# Shaping a minibinder against a DUF2247 family protein

The starting design is a helical minibinder of 87 residues, set against a DUF2247 family protein, possibly just one domain of it. Every structure and binding effect here is a computed estimate, untested by experiment.

Target: MKLQPTPAQAMALLASGMLDVEAFPDIAAQWLADGMDSENLRMLAGADNEDPNDIRDLWTSTLKDLELQPIPLEERWPLIWAYELATWKAGERTKGQVLRDAVRYLREVEYEDRDADEAYDLWQLWDELSSNYYLPLRTDAEIWADVERYLHSFD

Starting binder: MAKEKRKKLVDDLDISPFRKKNYLRLIDGIVEGKRPISHFSAFVMLKDLMGKSTKEAKDLIGDDEKNFEEAKQKVKDFLKKYKDEDE

Backbone model:
Amino acid sequence: MKLQPTPAQAMALLASGMLDVEAFPDIAAQWLADGMDSENLRMLAGADNEDPNDIRDLWTSTLKDLELQPIPLEERWPLIWAYELATWKAGERTKGQVLRDAVRYLREVEYEDRDADEAYDLWQLWDELSSNYYLPLRTDAEIWADVERYLHSFD
Amino acid sequence: MAKEKRKKLVDDLDISPFRKKNYLRLIDGIVEGKRPISHFSAFVMLKDLMGKSTKEAKDLIGDDEKNFEEAKQKVKDFLKKYKDEDE
């Protein structure tokens, strides 16, 4: 029973290059369970193990059926962050995955989202960890403790 | 002296207290020779401390090792202004 993104969260993840085709059937199944419906949505929910191109085609048709709109840049990170936190709190995403996803987001939007404060906060911690192999300022354990404290500050 | 100047440089940024703390640690580490300049560190410092736009910072860092080394040297030269008064 993995947490799936809401339609807005999925559109934000997709627009930021952070949603892979393998995730689409499970997302579709959850949206059906949440009360959304279309013929393409039902087909997509049953399409696990299908060819990735067929899954991608069903996804595109499903977005059209549901009239889901692109998410503008300034709205993307808050939606992505909410999903990252929820999955971390549920134990479905590690603190290391949250760190890497924040850095990935900034790279995928080519650093144009200057208001993604949490992503920049995490990026600095990730950069410190990545540099610690050569020239440590503090221990890996101290940095990971800061990551943990940071994430818990959103409880 | 120089450490106080570095703290003021960071304190004047419009960023969170959490980020200011980590920024200062990074700058102190670079100035003291304990921390290398990474791609992300060069990018962020070019923008936040040296007034470059996103496009300018990306262009200065470039796609090859020579451009990146030149970008790193620009950041190091900037930070020297905040080192020479340590005594």

Below, residues numbered above 100 are the target's and the rest are the binder's. Binder helix 2 lays F18, R19 and N22 against a target helix carrying Y120, D121 and Q124. On helix 3, F40 meets W123 and F43 meets Y111, while T54 on helix 4 rests against Y111 and E112. Salt bridges join R25 to E128, D48 to R114 and K58 to E110.

Each mutant is built from, and compared with, the best design so far, called the reference.

## The aromatic contacts

Does swapping F to E at position 18, with S to M at position 41, weaken binding?

Prediction: yes, greatly, and no reliable pose emerges. F18 lies against target D121, L125 and Y150, while S41 only grazes D127. A carboxylate beside D121 may be repelled, though either swap could be responsible.

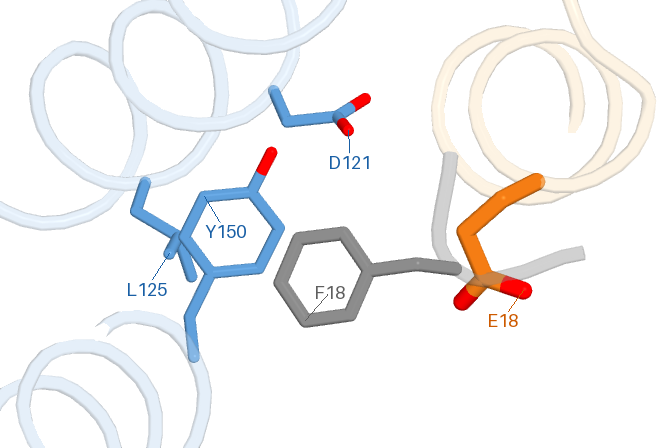
F to E at position 18 near D121, L125 and Y150, with the old side chain gray, the new one orange and target residues blue. In every panel, a dashed line is a polar contact in that particular model; the text goes by what most predictions agree on, which may be fewer bonds.

We need a binder at least as good as the reference. Does F to D at position 18, with T to I at position 54, clear that bar?

Prediction: no, it falls short. D18 hardly reaches D121 and Y150, and I54 keeps E112 but loses Y111. Thinner packing at both sites may outweigh a new contact between P36 and Y134.

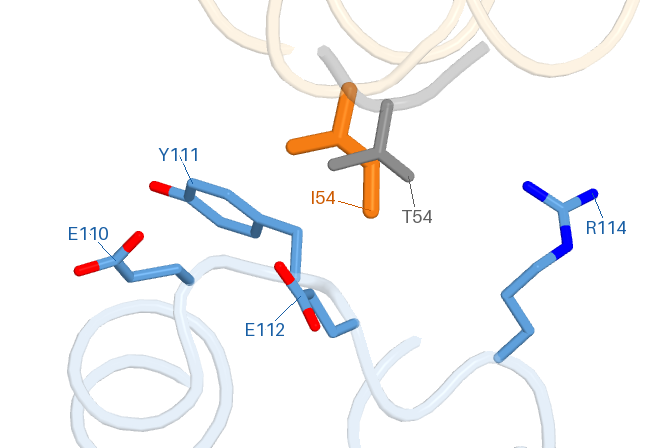
T to I at position 54, with target E110, Y111, E112 and R114.

Is Y to W at position 23, with F to H at position 40, bad news for binding?

Prediction: yes, very bad, with no convincing placement on the target. Y23 merely brushes Q124, whereas F40 packs against W123. The more polar histidine may partner that tryptophan poorly, but the swaps cannot be separated.

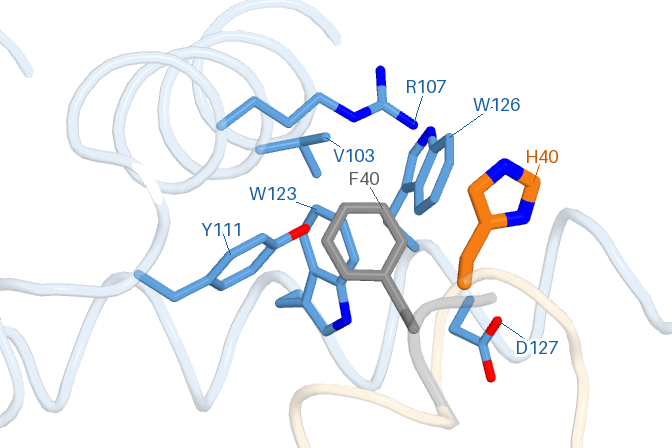
F to H at position 40, with target residues including Y111, W123 and D127.

## The loop and the start of helix 3

Does K to H at position 34 weaken binding?

Prediction: yes, it does. K34 skims target L135 and L137. H34 settles onto L137 and P36 reaches Y134, but R35 loses L137, so the ring may simply displace its neighbor's contact.

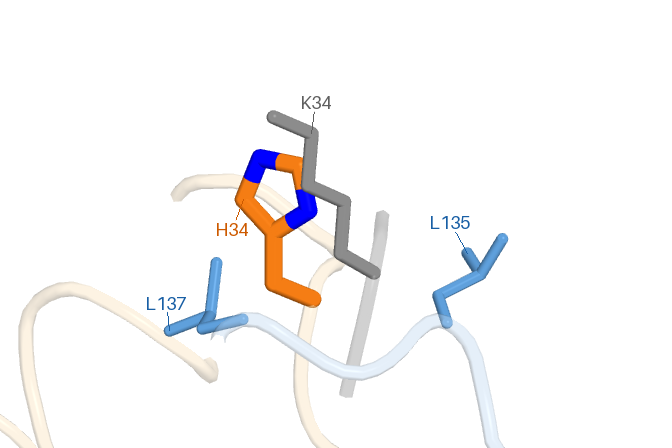
K to H at position 34, beside target L135 and L137.

Does S to L at position 41 at least equal the reference?

Prediction: no, it is weaker. Leucine, like serine, scarcely meets D127, while N22 loses its packing on Q124 and R35 its packing on E128. The added bulk seems to disturb the fit without earning a contact.

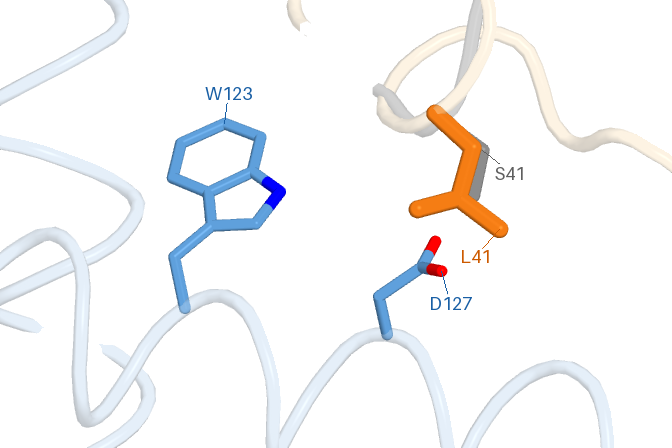
S to L at position 41, near target W123 and D127.

Should R to Q at position 35 worry us?

Prediction: no, the news is about neutral. R35 packs against E128 and L137. Glutamine keeps L137 and trades E128 for a hydrogen bond to S131, apparently an even exchange. The reference keeps its arginine.

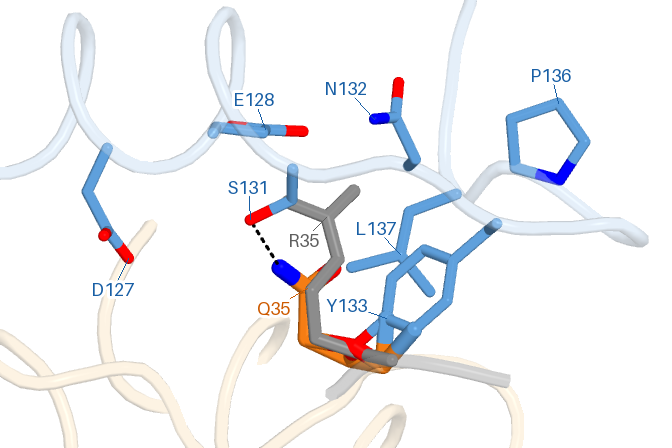
R to Q at position 35, with target residues including E128, S131 and L137.

## Helix 2 and position 47

Does F to L at position 18, with K to R at position 47, weaken binding?

Prediction: no, it strengthens it. L18 retains only Y150 of the phenylalanine's three partners. K47 offers just a positive charge close to target R114. Arginine keeps that like charge, but packs against R114 and hydrogen bonds to Y120 and the backbone of Y111.

Its broad guanidinium group plausibly pays for the repulsion, although neither swap is tried alone. Both enter the new reference.

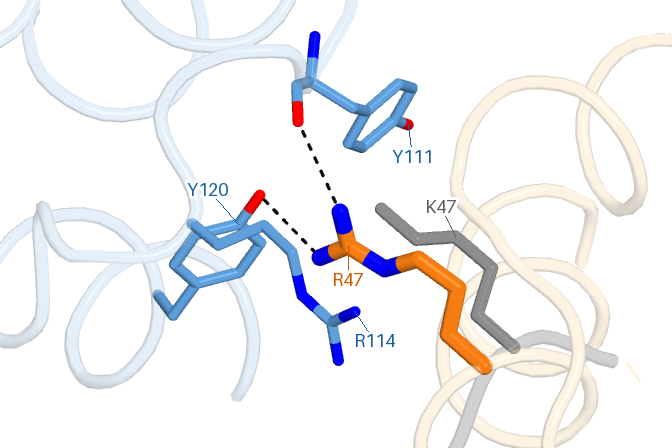
K to R at position 47, among target Y111, R114 and Y120.

Can R to S at position 19, with N to H at position 22, meet this new standard?

Prediction: no, it misses badly and finds no dependable pose. In the reference, R19 leans on Y120 and N22 on Q124. Serine probably lacks the reach, though histidine may also fit poorly.

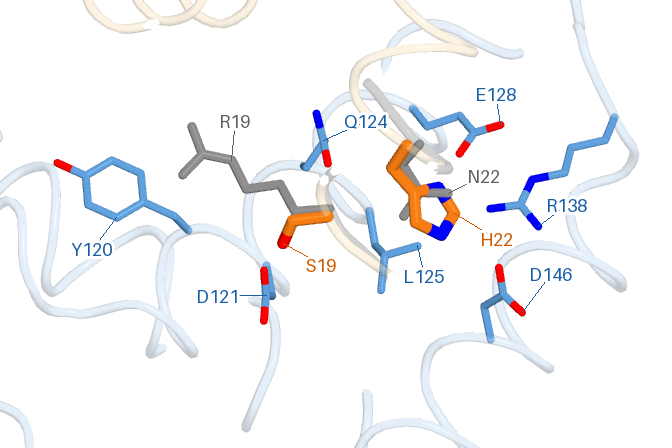
R to S at position 19 and N to H at position 22, laid onto the earlier pose near target Y120, D121 and Q124.

Is N to D at position 22, alone, bad news?

Prediction: yes, binding suffers severely, and the pose becomes uncertain. Aspartate is nearly the shape of the asparagine that meets Q124, but it cannot donate a side-chain hydrogen bond. Its negative charge is probably unwelcome near D121 and E128.

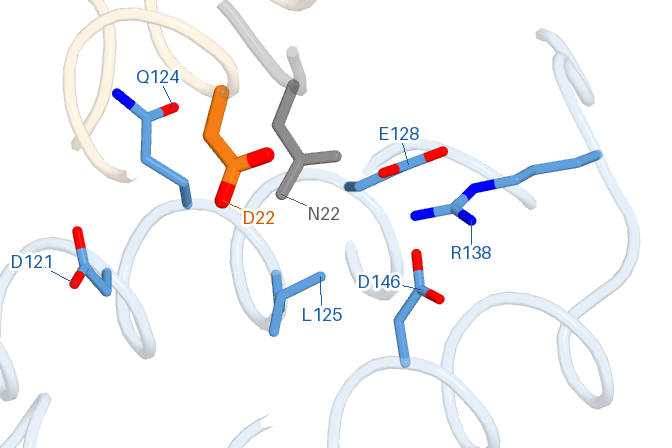
N to D at position 22, laid onto the earlier pose near target D121, Q124 and E128.

Does R to K at position 25 weaken binding?

Prediction: no, it strengthens it greatly. R25 forms a salt bridge with E128 and packs against L137 and R138, the last a like charge. K25 makes no lasting target contact.

Elsewhere, S16 trades its hydrogen bond to D121 for packing and a backbone hydrogen bond with D117, and R19 also packs against D117. N22 loses its packing on Q124, and K58 its bridge to E110. Releasing position 25 may relieve repulsion and let helix 2 seat better. This mutant becomes the reference.

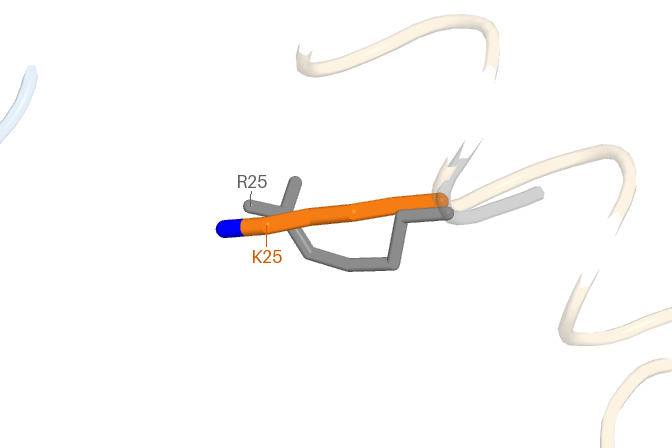
R to K at position 25, with the old binder laid onto the new pose and no target residue close enough to draw.

Does R to Y at position 19, with N to Y at position 22, clear the raised bar?

Prediction: no, it falls far short. R19 now forms a salt bridge with D117, hydrogen bonds to the R114 backbone and packs along D117, Y120 and D121. N22 hydrogen bonds to D121 and, through a backbone bond, to Q124.

The mutant sits differently, with Y19 on W123 and D127, and Y22 on Y111, Y120 and W123. These ring contacts seem a poor substitute for the polar network.

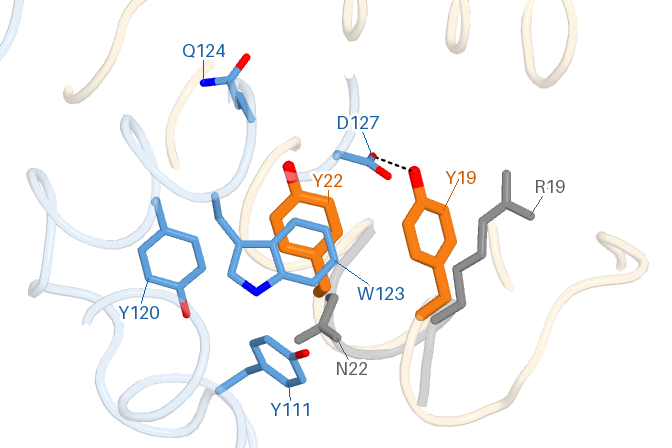
R to Y at position 19 and N to Y at position 22, with the old binder laid onto the new pose near target Y111, Y120, W123 and D127.

## Around the target's acidic residues

Is K to R at position 58 cause for concern?

Prediction: no, binding looks much the same. K58 only grazes E110 and Y111, and R58 packs against Y111. That peripheral contact seems to add little, and the reference keeps lysine.

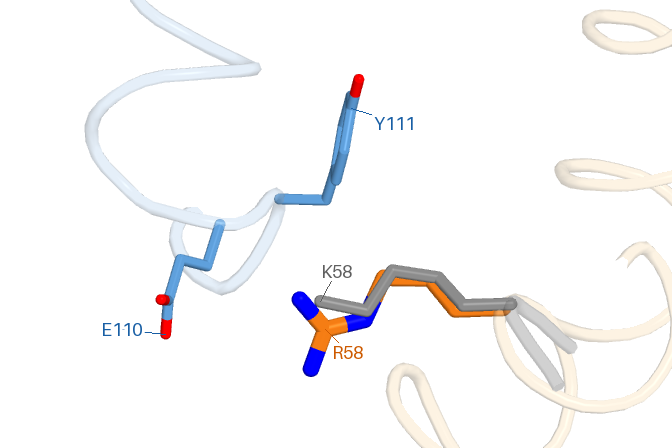
K to R at position 58, beside target E110 and Y111.

Does R to A at position 19 weaken binding?

Prediction: yes, drastically, leaving no trustworthy pose. A methyl group can neither bridge to D117 nor reach the R114 backbone, and offers little packing. This single swap suggests that R19 anchors the interface.

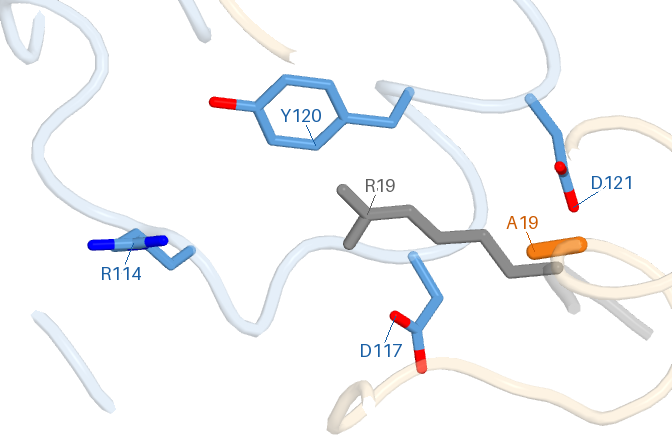
R to A at position 19, laid onto the earlier pose near target R114, D117, Y120 and D121.

Does L to A at position 18, with N to K at position 22, keep pace with the reference?

Prediction: no, it trails far behind. A18 loses Y150. K22 forms a salt bridge with D121 in place of the asparagine's hydrogen bonds, while S16 loses packing and its backbone bond with D117, and R19 lifts off D121. One charge pair apparently cannot cover these losses, whichever swap causes them.

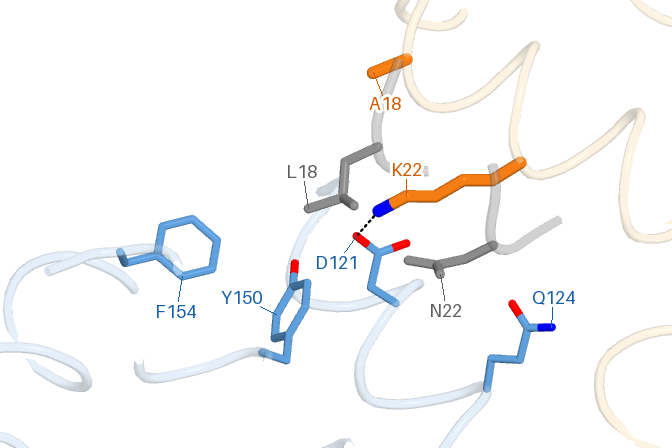
L to A at position 18 and N to K at position 22, with target D121, Q124, Y150 and F154.

Is L to S at position 18, with R to K at position 47, bad news?

Prediction: yes, binding drops sharply. S18 exchanges packing on Y150 for a hydrogen bond to D121, and K47 gives up both arginine hydrogen bonds, just brushing Y111. K58 regains E110, but S16 loses its backbone bond to D117, and R19 and N22 stop packing on D121. Both swaps may contribute.

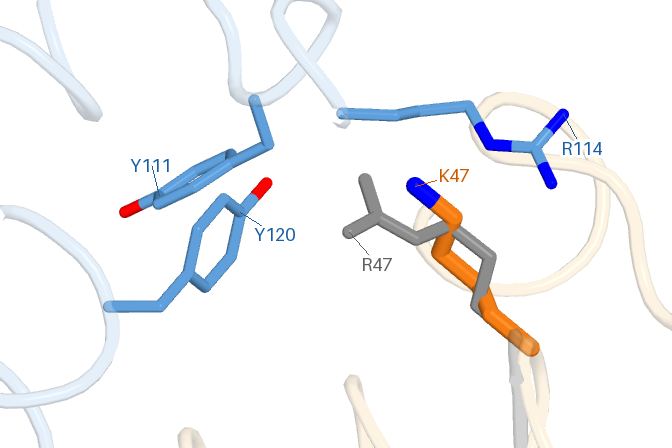
R to K at position 47, with target Y111, R114 and Y120.

Does R to E at position 19 weaken binding?

Prediction: yes, heavily, and no credible pose remains. Glutamate removes the arginine's salt bridge and hydrogen bond donors, and its charge probably clashes with D117 and D121.

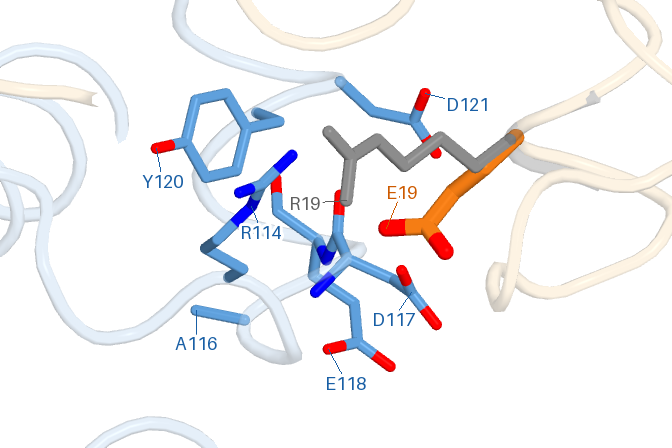
R to E at position 19, laid onto the earlier pose near target R114, D117, Y120 and D121.

## The surface around target Y111

Does F to E at position 43 measure up to the reference?

Prediction: no, it falls well short, without a reliable pose. F43 packs against both Y111 and W123. Glutamate removes that ring and would probably be costly to bury between two aromatics.

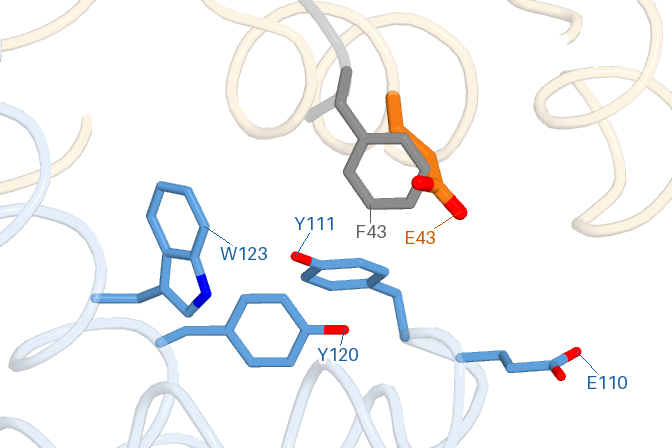
F to E at position 43, with target E110, Y111, Y120 and W123.

Does T to H at position 54 spell trouble?

Prediction: yes, binding suffers greatly. Histidine keeps the threonine's packing on Y111 and E112 and adds a hydrogen bond to the E110 backbone. F40 gains Y111 and Y120, and K58 bridges to E110, while S16 loses packing on D117 and F43 loses W123. These mixed changes do not readily explain so large a drop.

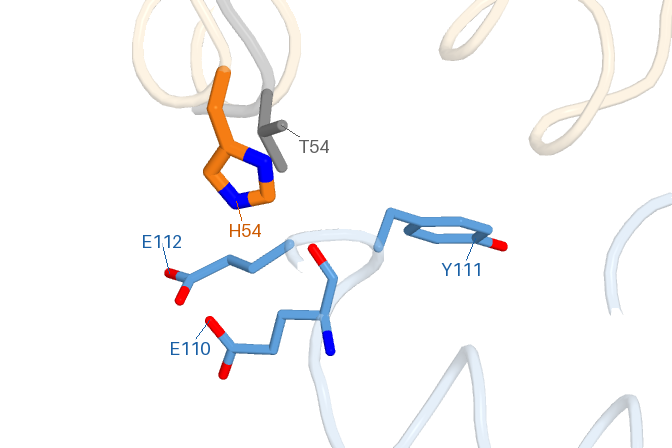
T to H at position 54, beside target E110, Y111 and E112.

## What this target wants

The best design carries F to L at position 18, R to K at position 25 and K to R at position 47. It is predicted to bind far better than the start, with a confidently modeled interface.

Final binder: MAKEKRKKLVDDLDISPLRKKNYLKLIDGIVEGKRPISHFSAFVMLRDLMGKSTKEAKDLIGDDEKNFEEAKQKVKDFLKKYKDEDE

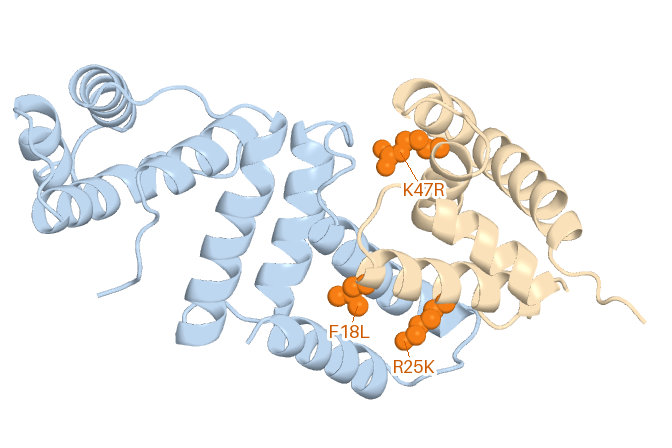
The final complex, with the target pale blue, the binder pale orange and side chains that differ from the start as orange spheres.

The predictions favor arginine at binder position 19, reaching target D117 and the R114 backbone, and a neutral asparagine at 22 beside D121. They favor phenylalanine at 43 against Y111 and W123, and the compact threonine at 54. At 25, a lysine that stays clear of the target beats an arginine wedged beside R138.

Evidence from paired swaps, which is less certain, points to a hydrophobic leucine at 18 against Y150, phenylalanine at 40 against W123, and arginine at 47 for Y120 and the Y111 backbone. Positions 35 and 58 each tolerate the one alternative tried.

The predictions argue against acidic side chains at 19, 22 and 43, and probably at 18, as well as leucine at 41 and histidine at 34 or 54. They also warn against adding a hydrogen bond or salt bridge at the expense of the contacts around it.